# Substitutions in a minibinder against LolD

A tyrosine in a loop crowded with aromatic residues marks this site on LolD, the ATP-binding protein of a bacterial lipoprotein-releasing ABC transporter. The binder was a helical design of 86 residues. Every binding outcome here was computed from predicted structures, and nothing was measured.

Target sequence: MSFGIEADRIFKSFGEPPQVVLQDVSLNIKEGNFVALTGKSGSGKSTLLYIVSGLDNPTSGDVKLSGKSLQQMDSKELHALRNLSIGFVFQFHYLLPELTGLENITMPARKTGTHKQVEDYALHLMESFGVSHCKDKFPSQMSGGEGQRVAIARALVQKPKFLFADEPTGNLDTTNGDKVMEIFRRINKEDGTTILFVTHDPDYAAIAEQRIHMIDGKIAEIS

Starting binder: SEREREIERQREEAADFVRYIAQAFTEDPQEVEDMVAILSANLPDPADQLEVMSKVMIAVLDGLDTGSDDTFAELAERELAEFRRR

Predicted starting complex, target first:
Amino acid sequence: MSFGIEADRIFKSFGEPPQVVLQDVSLNIKEGNFVALTGKSGSGKSTLLYIVSGLDNPTSGDVKLSGKSLQQMDSKELHALRNLSIGFVFQFHYLLPELTGLENITMPARKTGTHKQVEDYALHLMESFGVSHCKDKFPSQMSGGEGQRVAIARALVQKPKFLFADEPTGNLDTTNGDKVMEIFRRINKEDGTTILFVTHDPDYAAIAEQRIHMIDGKIAEIS
Amino acid sequence: SEREREIERQREEAADFVRYIAQAFTEDPQEVEDMVAILSANLPDPADQLEVMSKVMIAVLDGLDTGSDDTFAELAERELAEFRRR
């Protein structure tokens, strides 16, 4: 059995004096799994998401993605992993307001000069996500649901092995939230992308293959 | 206090978002960390960090077209100075 995401005894504290947000958190997620991370506000679920995605460091403990320890990687290895293998979807789309929809989606490929090479795939993602009409729109001309689907296309344009999402439907009505979750389900099923997402919504959590429930900085239940 | 924990967590999450976006604009991870450190030290409000980061990333994109050698840190300091004039 191949584990896609492994966390071993993760602790995380913030502030002065330090306050513990994560306390001895361990989990294993199989490669290709579609997993929901649940819990009340303040449970530590978003903090755990940022740590296992490599966007933040734990206070102690180890994270492995595809068997490679993030804490033992040098900074260049970690940077490459985050850039090429990891897609992240935030609760707010955070599109660059000066760029069109297509420009936002191809942005992750810009520095390496591959943005023209991914353009056809970016357009494919936009069509698949029902946002082709946003190709030449700026974010101020998009609805929140459209902007979020453009941000998802951005996260996927380099075909990452992992997709992490923090409350990806939290600012969306039911219709647009359902579209986002169907996109995640399809990418997981068709491309084998390992997906871990944070949600407060029990109906969306039920779509996932596995649910990891957190209480007060600890894993309380896996179902 | 719980309020202080939440504020610090929000600041850390803003820094993580800045890392996620900025990583696409350089192959040098130190440029990303230098910018994050500058924004975090100078802009206590996460919304301001994100606003200044957006302007830096647009300046980076403009610099790619013109062949500019400006670092993320230099652009961040420049955009901070402009932000403070408002």

The binder's first and third helices made most of the starting contacts, and both touched that tyrosine, target Y94.

## Mutant 1: D16A+T26V

In the first helix, binder D16 lay against target Y50, L55 and D56. In the following loop, the backbone of binder T26 hydrogen-bonded to target H79. With D16A+T26V, affinity was predicted to increase over the start, and this became the running best.

A16 touched target Y50 and F90, while V26 kept the backbone bond. Removing a negative charge beside target D56 may have helped, although neither substitution was made alone.

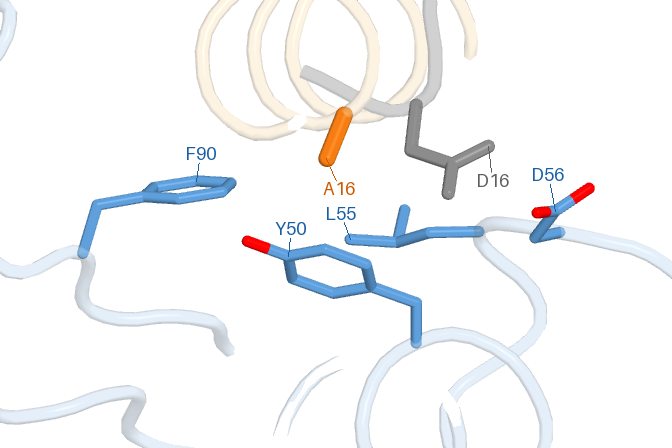
D16A with target Y50, L55, D56 and F90, showing the old side chain in gray, the new one in orange and target residues in blue. Throughout, dashed lines are the polar contacts of just the one model drawn; some don't hold up in repeat predictions, and the text doesn't count them.

## Mutant 2: A22K+Q23F+R84L

Binder Q23 rested on target R82 and bonded through its backbone to target H79. Binder A22 and R84, the latter in the fourth helix, had no steady contacts. The binder with A22K+Q23F+R84L was predicted to outbind the running best, and all three substitutions were carried forward.

The pose shifted, bringing binder E12 and A16 against target F92. F23 settled among target S53, L55, R82, I86 and F88, the backbones of K22 and F23 bonded to target R82, and L84 stayed off the interface. An aromatic ring plausibly suited this largely nonpolar pocket, but this mutant did not isolate its contribution.

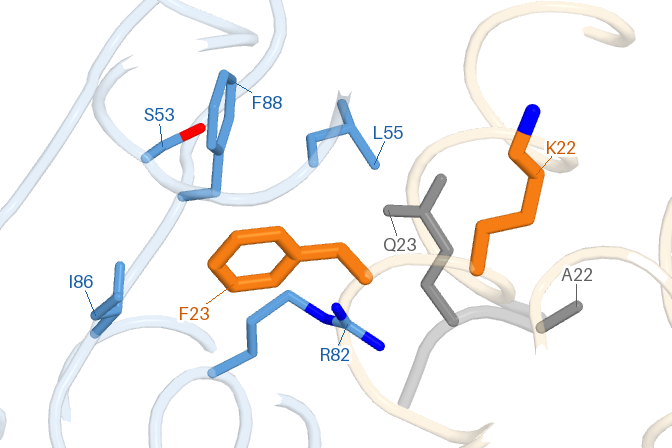
Q23F and A22K with target S53, L55, R82, I86 and F88, the old binder laid onto the new pose.

## Mutant 3: A16D

Binder A16 now touched target F92. Restoring the original aspartate pushed predicted binding upward, making a new running best.

D16 lay against target F90 and F92 and hydrogen-bonded to the F92 backbone. The shifted pose had apparently given the carboxylate a bonding partner in place of a repelling neighbor, so a residue discarded earlier became useful.

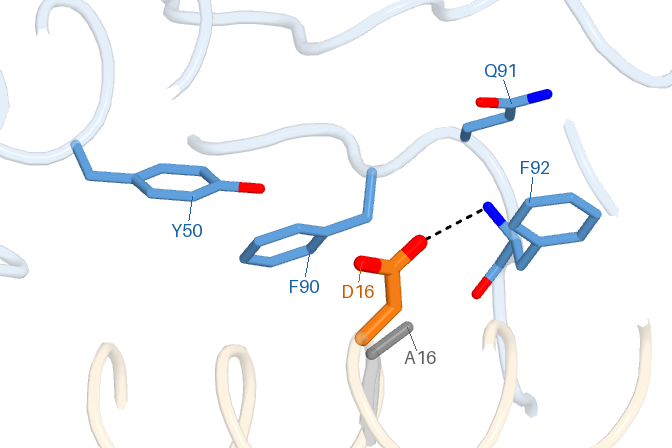
A16D with target Y50, F90, Q91 and F92.

## Mutant 4: V26T

Binder V26 bonded through its backbone to target H79 and R82. Following V26T, the modelled complex showed essentially unchanged binding, and the running best kept valine.

T26 made the same bonds. Because they used the main chain, the choice between these similarly shaped side chains probably mattered little.

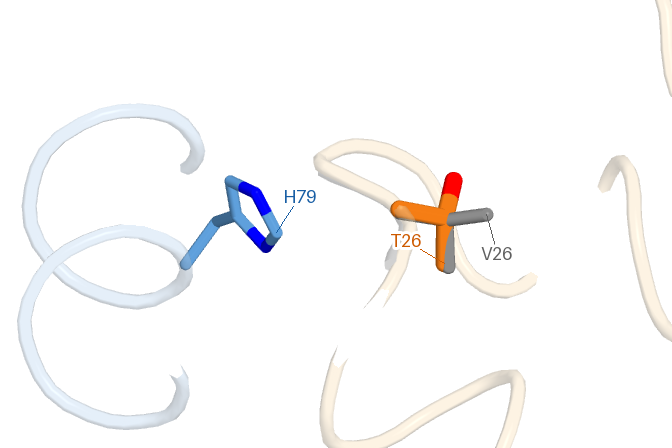
V26T with target H79.

## Mutant 5: A24E+E51R

The backbone of binder A24 bonded to target N83, while binder E51, in the third helix, grazed target Y94. Applied together, A24E+E51R was predicted to be about neutral for binding and was not kept.

E24 added a hydrogen bond to target N83 and contact with target P108, while R51 remained peripheral. The cost of stripping water from a glutamate may have offset the new contacts.

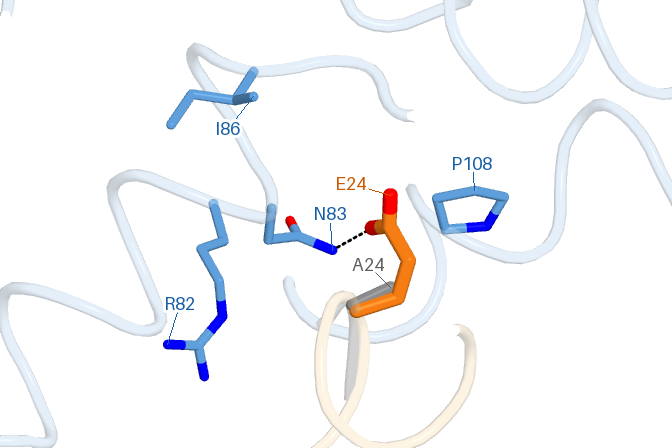
A24E with target R82, N83, I86 and P108.

## Mutant 6: E12S+M57R+D62L

Binder E12 leaned on target F92, while binder M57 and D62 only brushed target L96 and R110, respectively. With E12S+M57R+D62L, affinity was expected to fall sharply, and the running best stood.

The mutant could not be placed reliably on the target, so no contacts explained the loss or singled out a substitution.

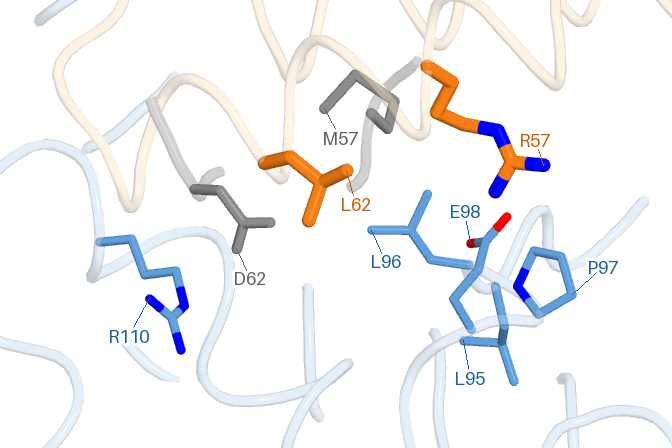
M57R and D62L with target L95, L96, P97, E98 and R110.

## Mutant 7: F23D

Binder F23 occupied the pocket formed by target S53, L55, R82, I86 and F88. The binder with F23D was predicted to underperform the running best by a wide margin and was dropped.

D23 retained only target L55, and binder R9 and E12 lost target F92. A short, charged side chain probably could neither fill the pocket nor tolerate burial there. This single substitution gave direct evidence that position 23 mattered in the model.

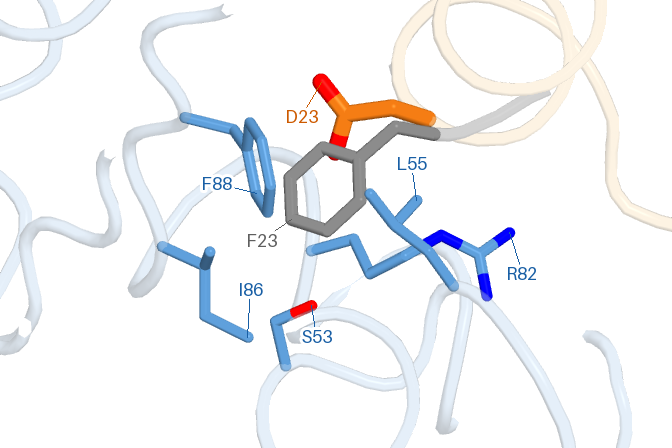
F23D with target S53, L55, R82, I86 and F88.

## Mutant 8: E13D+D16T+S54N

Binder E13 touched target F92 and Y94, and binder D16 bonded to the F92 backbone. Binder S54 touched target Y94 and bonded to target E98. E13D+D16T+S54N pushed computed binding downward and was set aside.

D13 scarcely reached target Y94, T16 met target F90 and Y94 without the backbone bond, and N54 bonded to Y94 instead of E98. A looser hold on target F92 was a likely cause, though the three effects could not be separated.

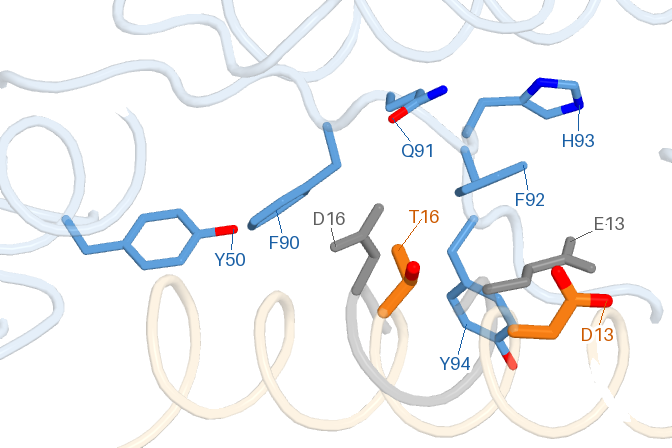
D16T and E13D with target Y50, F90, Q91, F92, H93 and Y94.

## Mutant 9: R9Y+F23Q+M57A

Binder R9 rested on target F92, binder F23 filled its pocket, and binder M57 skimmed target L96. Following R9Y+F23Q+M57A, the modelled complex showed greatly impaired binding, so none was kept.

Y9 added a hydrogen bond to target N171, and A57 contacted target L96. Q23 touched target L55 and F88 and bonded to the backbones of target R82 and I86. These polar bonds may have been a poor replacement for a buried ring, in keeping with F23D, but the other substitutions could also have contributed.

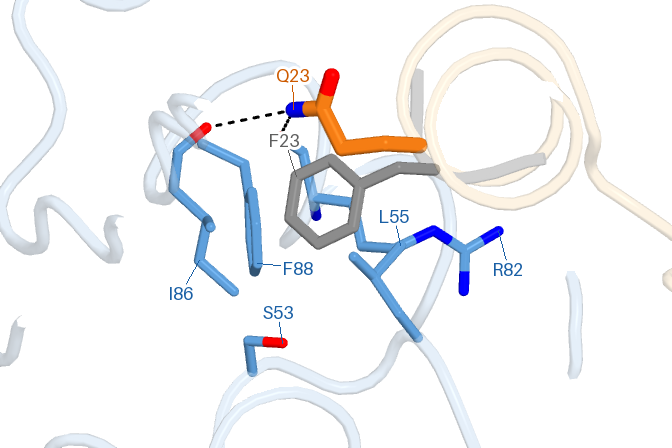
F23Q with target S53, L55, R82, I86 and F88.

## Mutant 10: L61F

Binder L61, in the third helix, sat against target M107 and R110, its backbone bonding to R110. L61F was predicted to be roughly neutral for binding, and leucine stayed.

F61 kept both neighbors but lost the bond, while binder K55 gained a salt bridge with target E98. The site seemed to accept a larger nonpolar side chain without rewarding it.

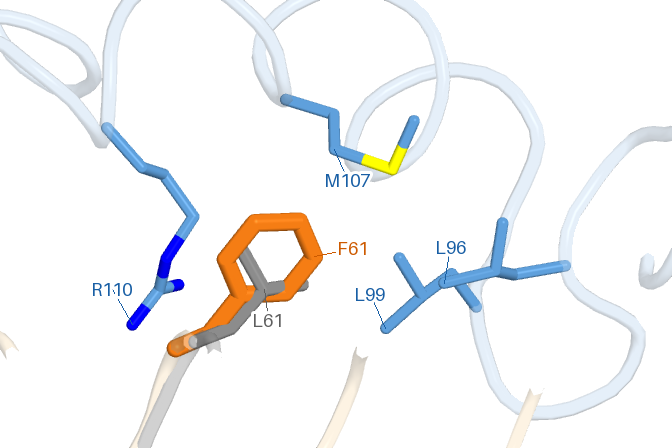
L61F with target L96, L99, M107 and R110.

## Mutant 11: D16Y+L50M+L61I

Binder D16 engaged target F90 and F92, binder L50 touched target Y94, and binder L61 met target M107 and R110. With D16Y+L50M+L61I, affinity was predicted to drop steeply, leaving the running best in place.

Y16 contacted target Y94 and lacked the bond to target F92. M50 hardly reached Y94, and I61 kept its neighbors without the backbone bond. Disruption along the aromatic loop was a plausible cause, though no substitution was isolated.

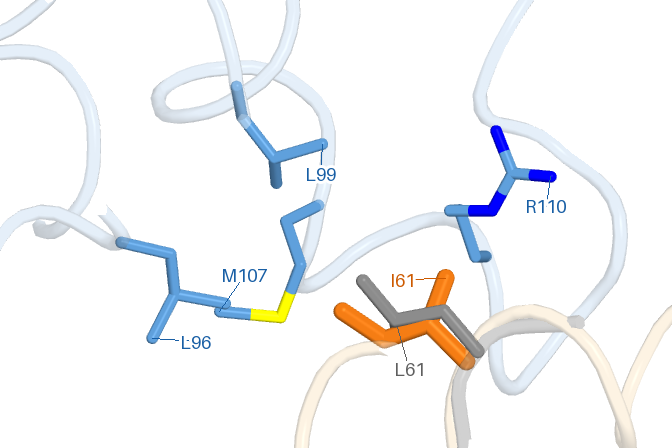
L61I with target L96, L99, M107 and R110.

## Mutant 12: F17E+V26T+K55R

Binder F17 lay across target Y94 and L96, binder V26 bonded to target H79 and R82, and binder K55 grazed target E98. The binder with F17E+V26T+K55R was predicted to underperform the running best and was discarded.

E17 kept target Y94 but lost L96, while T26 and R55 reproduced the old contacts. Since V26T alone had been neutral, suspicion fell mainly on putting a charge in place of the nonpolar F17.

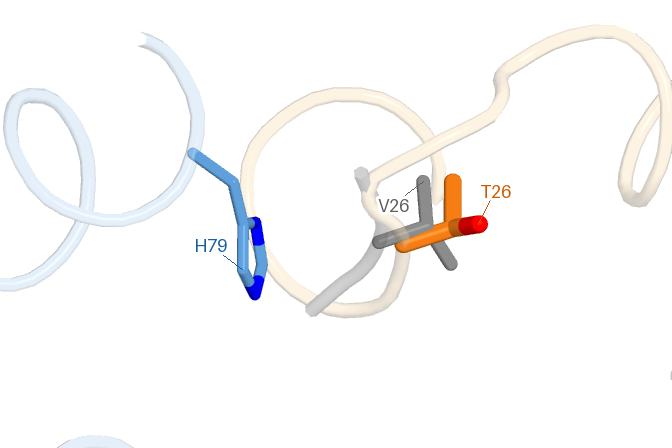
V26T with target H79.

## Mutant 13: L61Y

Binder L61 nestled against target M107 and R110. L61Y moved predicted binding downward and was not retained.

Y61 additionally reached target L99 and bonded to the target M107 backbone, but binder E27 and L64 lost target S75 and K111, respectively. Because phenylalanine had been tolerated, the cost probably came from accommodating the hydroxyl.

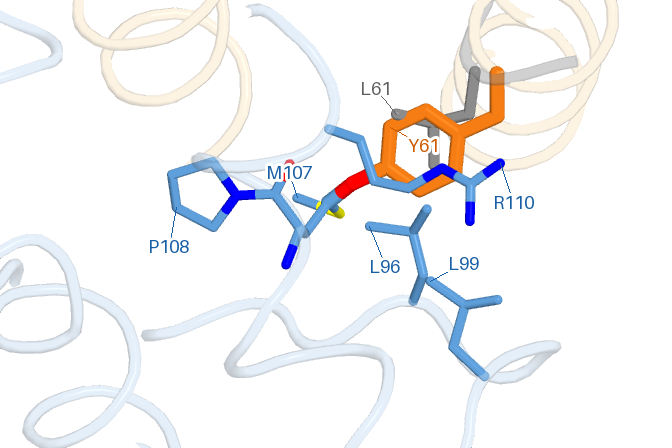
L61Y with target L96, L99, M107, P108 and R110.

## Mutant 14: D16N+L61E

Binder D16 held the target F92 backbone, and binder L61 adjoined target M107 and R110. Following D16N+L61E, the complex showed much weaker computed binding, and the pair was dropped.

N16 touched only target Y94, while E61 kept both neighbors and formed a salt bridge with target R110. The lost F92 bond, a charge beside the nonpolar M107, or both could have outweighed that bridge.

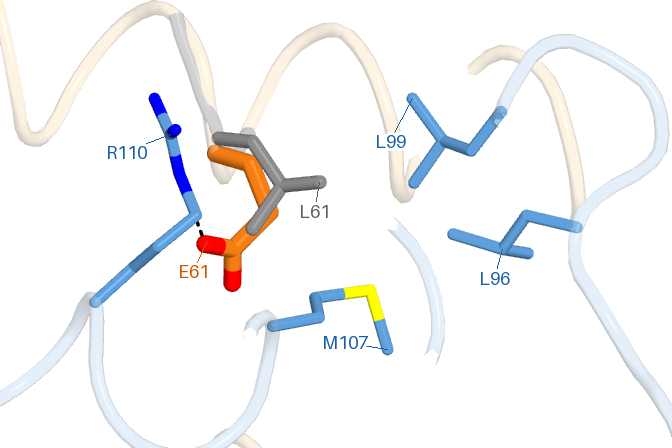
L61E with target L96, L99, M107 and R110.

## Mutant 15: F25T+L61D

In the binder's loop, F25 covered target M107 and P108 and bonded through its backbone to target K111. Binder L61 touched target M107 and R110. F25T+L61D was predicted to be strongly detrimental to binding and was not kept.

T25 only brushed target H79 and K111, and D61 formed a salt bridge with target R110. Both positions lost target M107, suggesting that the charge pair could not replace nonpolar cover.

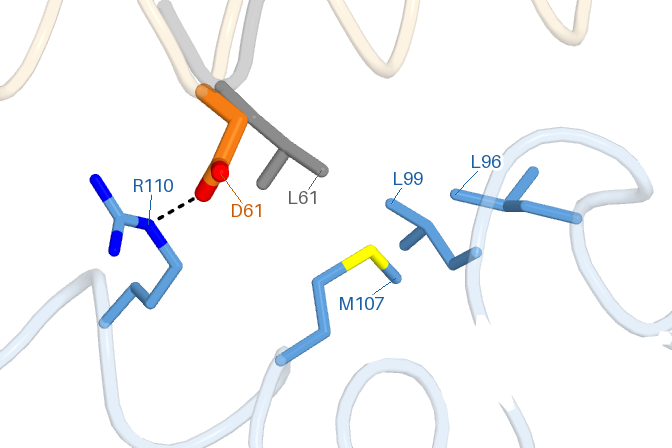
L61D with target L96, L99, M107 and R110.

## The final design: A22K+Q23F+T26V+R84L

Mutant 3 was the overall best, with a confidently modelled interface and far better predicted binding than the start.

Final binder: SEREREIERQREEAADFVRYIKFAFVEDPQEVEDMVAILSANLPDPADQLEVMSKVMIAVLDGLDTGSDDTFAELAERELAEFLRR

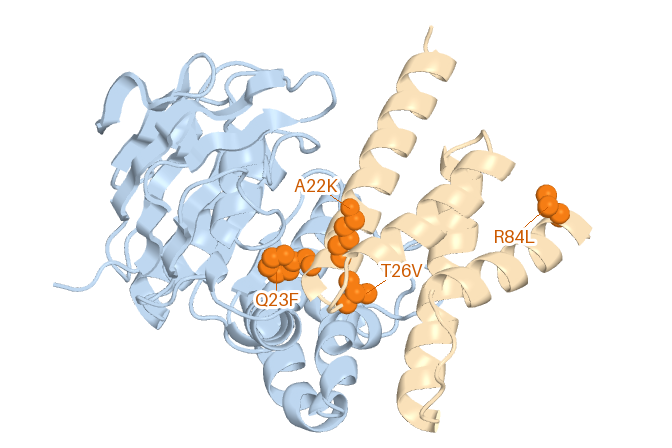
The whole final complex, with the target in pale blue, the binder in pale orange and side chains that differ from the start as orange spheres.

## What this target wanted from a binder

The predictions favored phenylalanine at binder position 23, in the pocket around target L55, I86 and F88. In the accompanying pose, they favored aspartate at position 16, bonded to the target F92 backbone. Single substitutions supported both preferences.

Binder position 61 suited leucine or phenylalanine against target M107 and R110. Evidence from combined substitutions also favored nonpolar rings at binder positions 17 and 25, covering target Y94 and L96, and M107 and P108, respectively. Binder position 26 worked through its backbone and accepted valine or threonine.

The predictions argued against aspartate at 23 and tyrosine at 61 and, less directly, against glutamine at 23, threonine at 25 and acidic residues at 17 or 61. Mutants that gained hydrogen bonds or salt bridges while giving up these nonpolar side chains were consistently predicted to bind more weakly.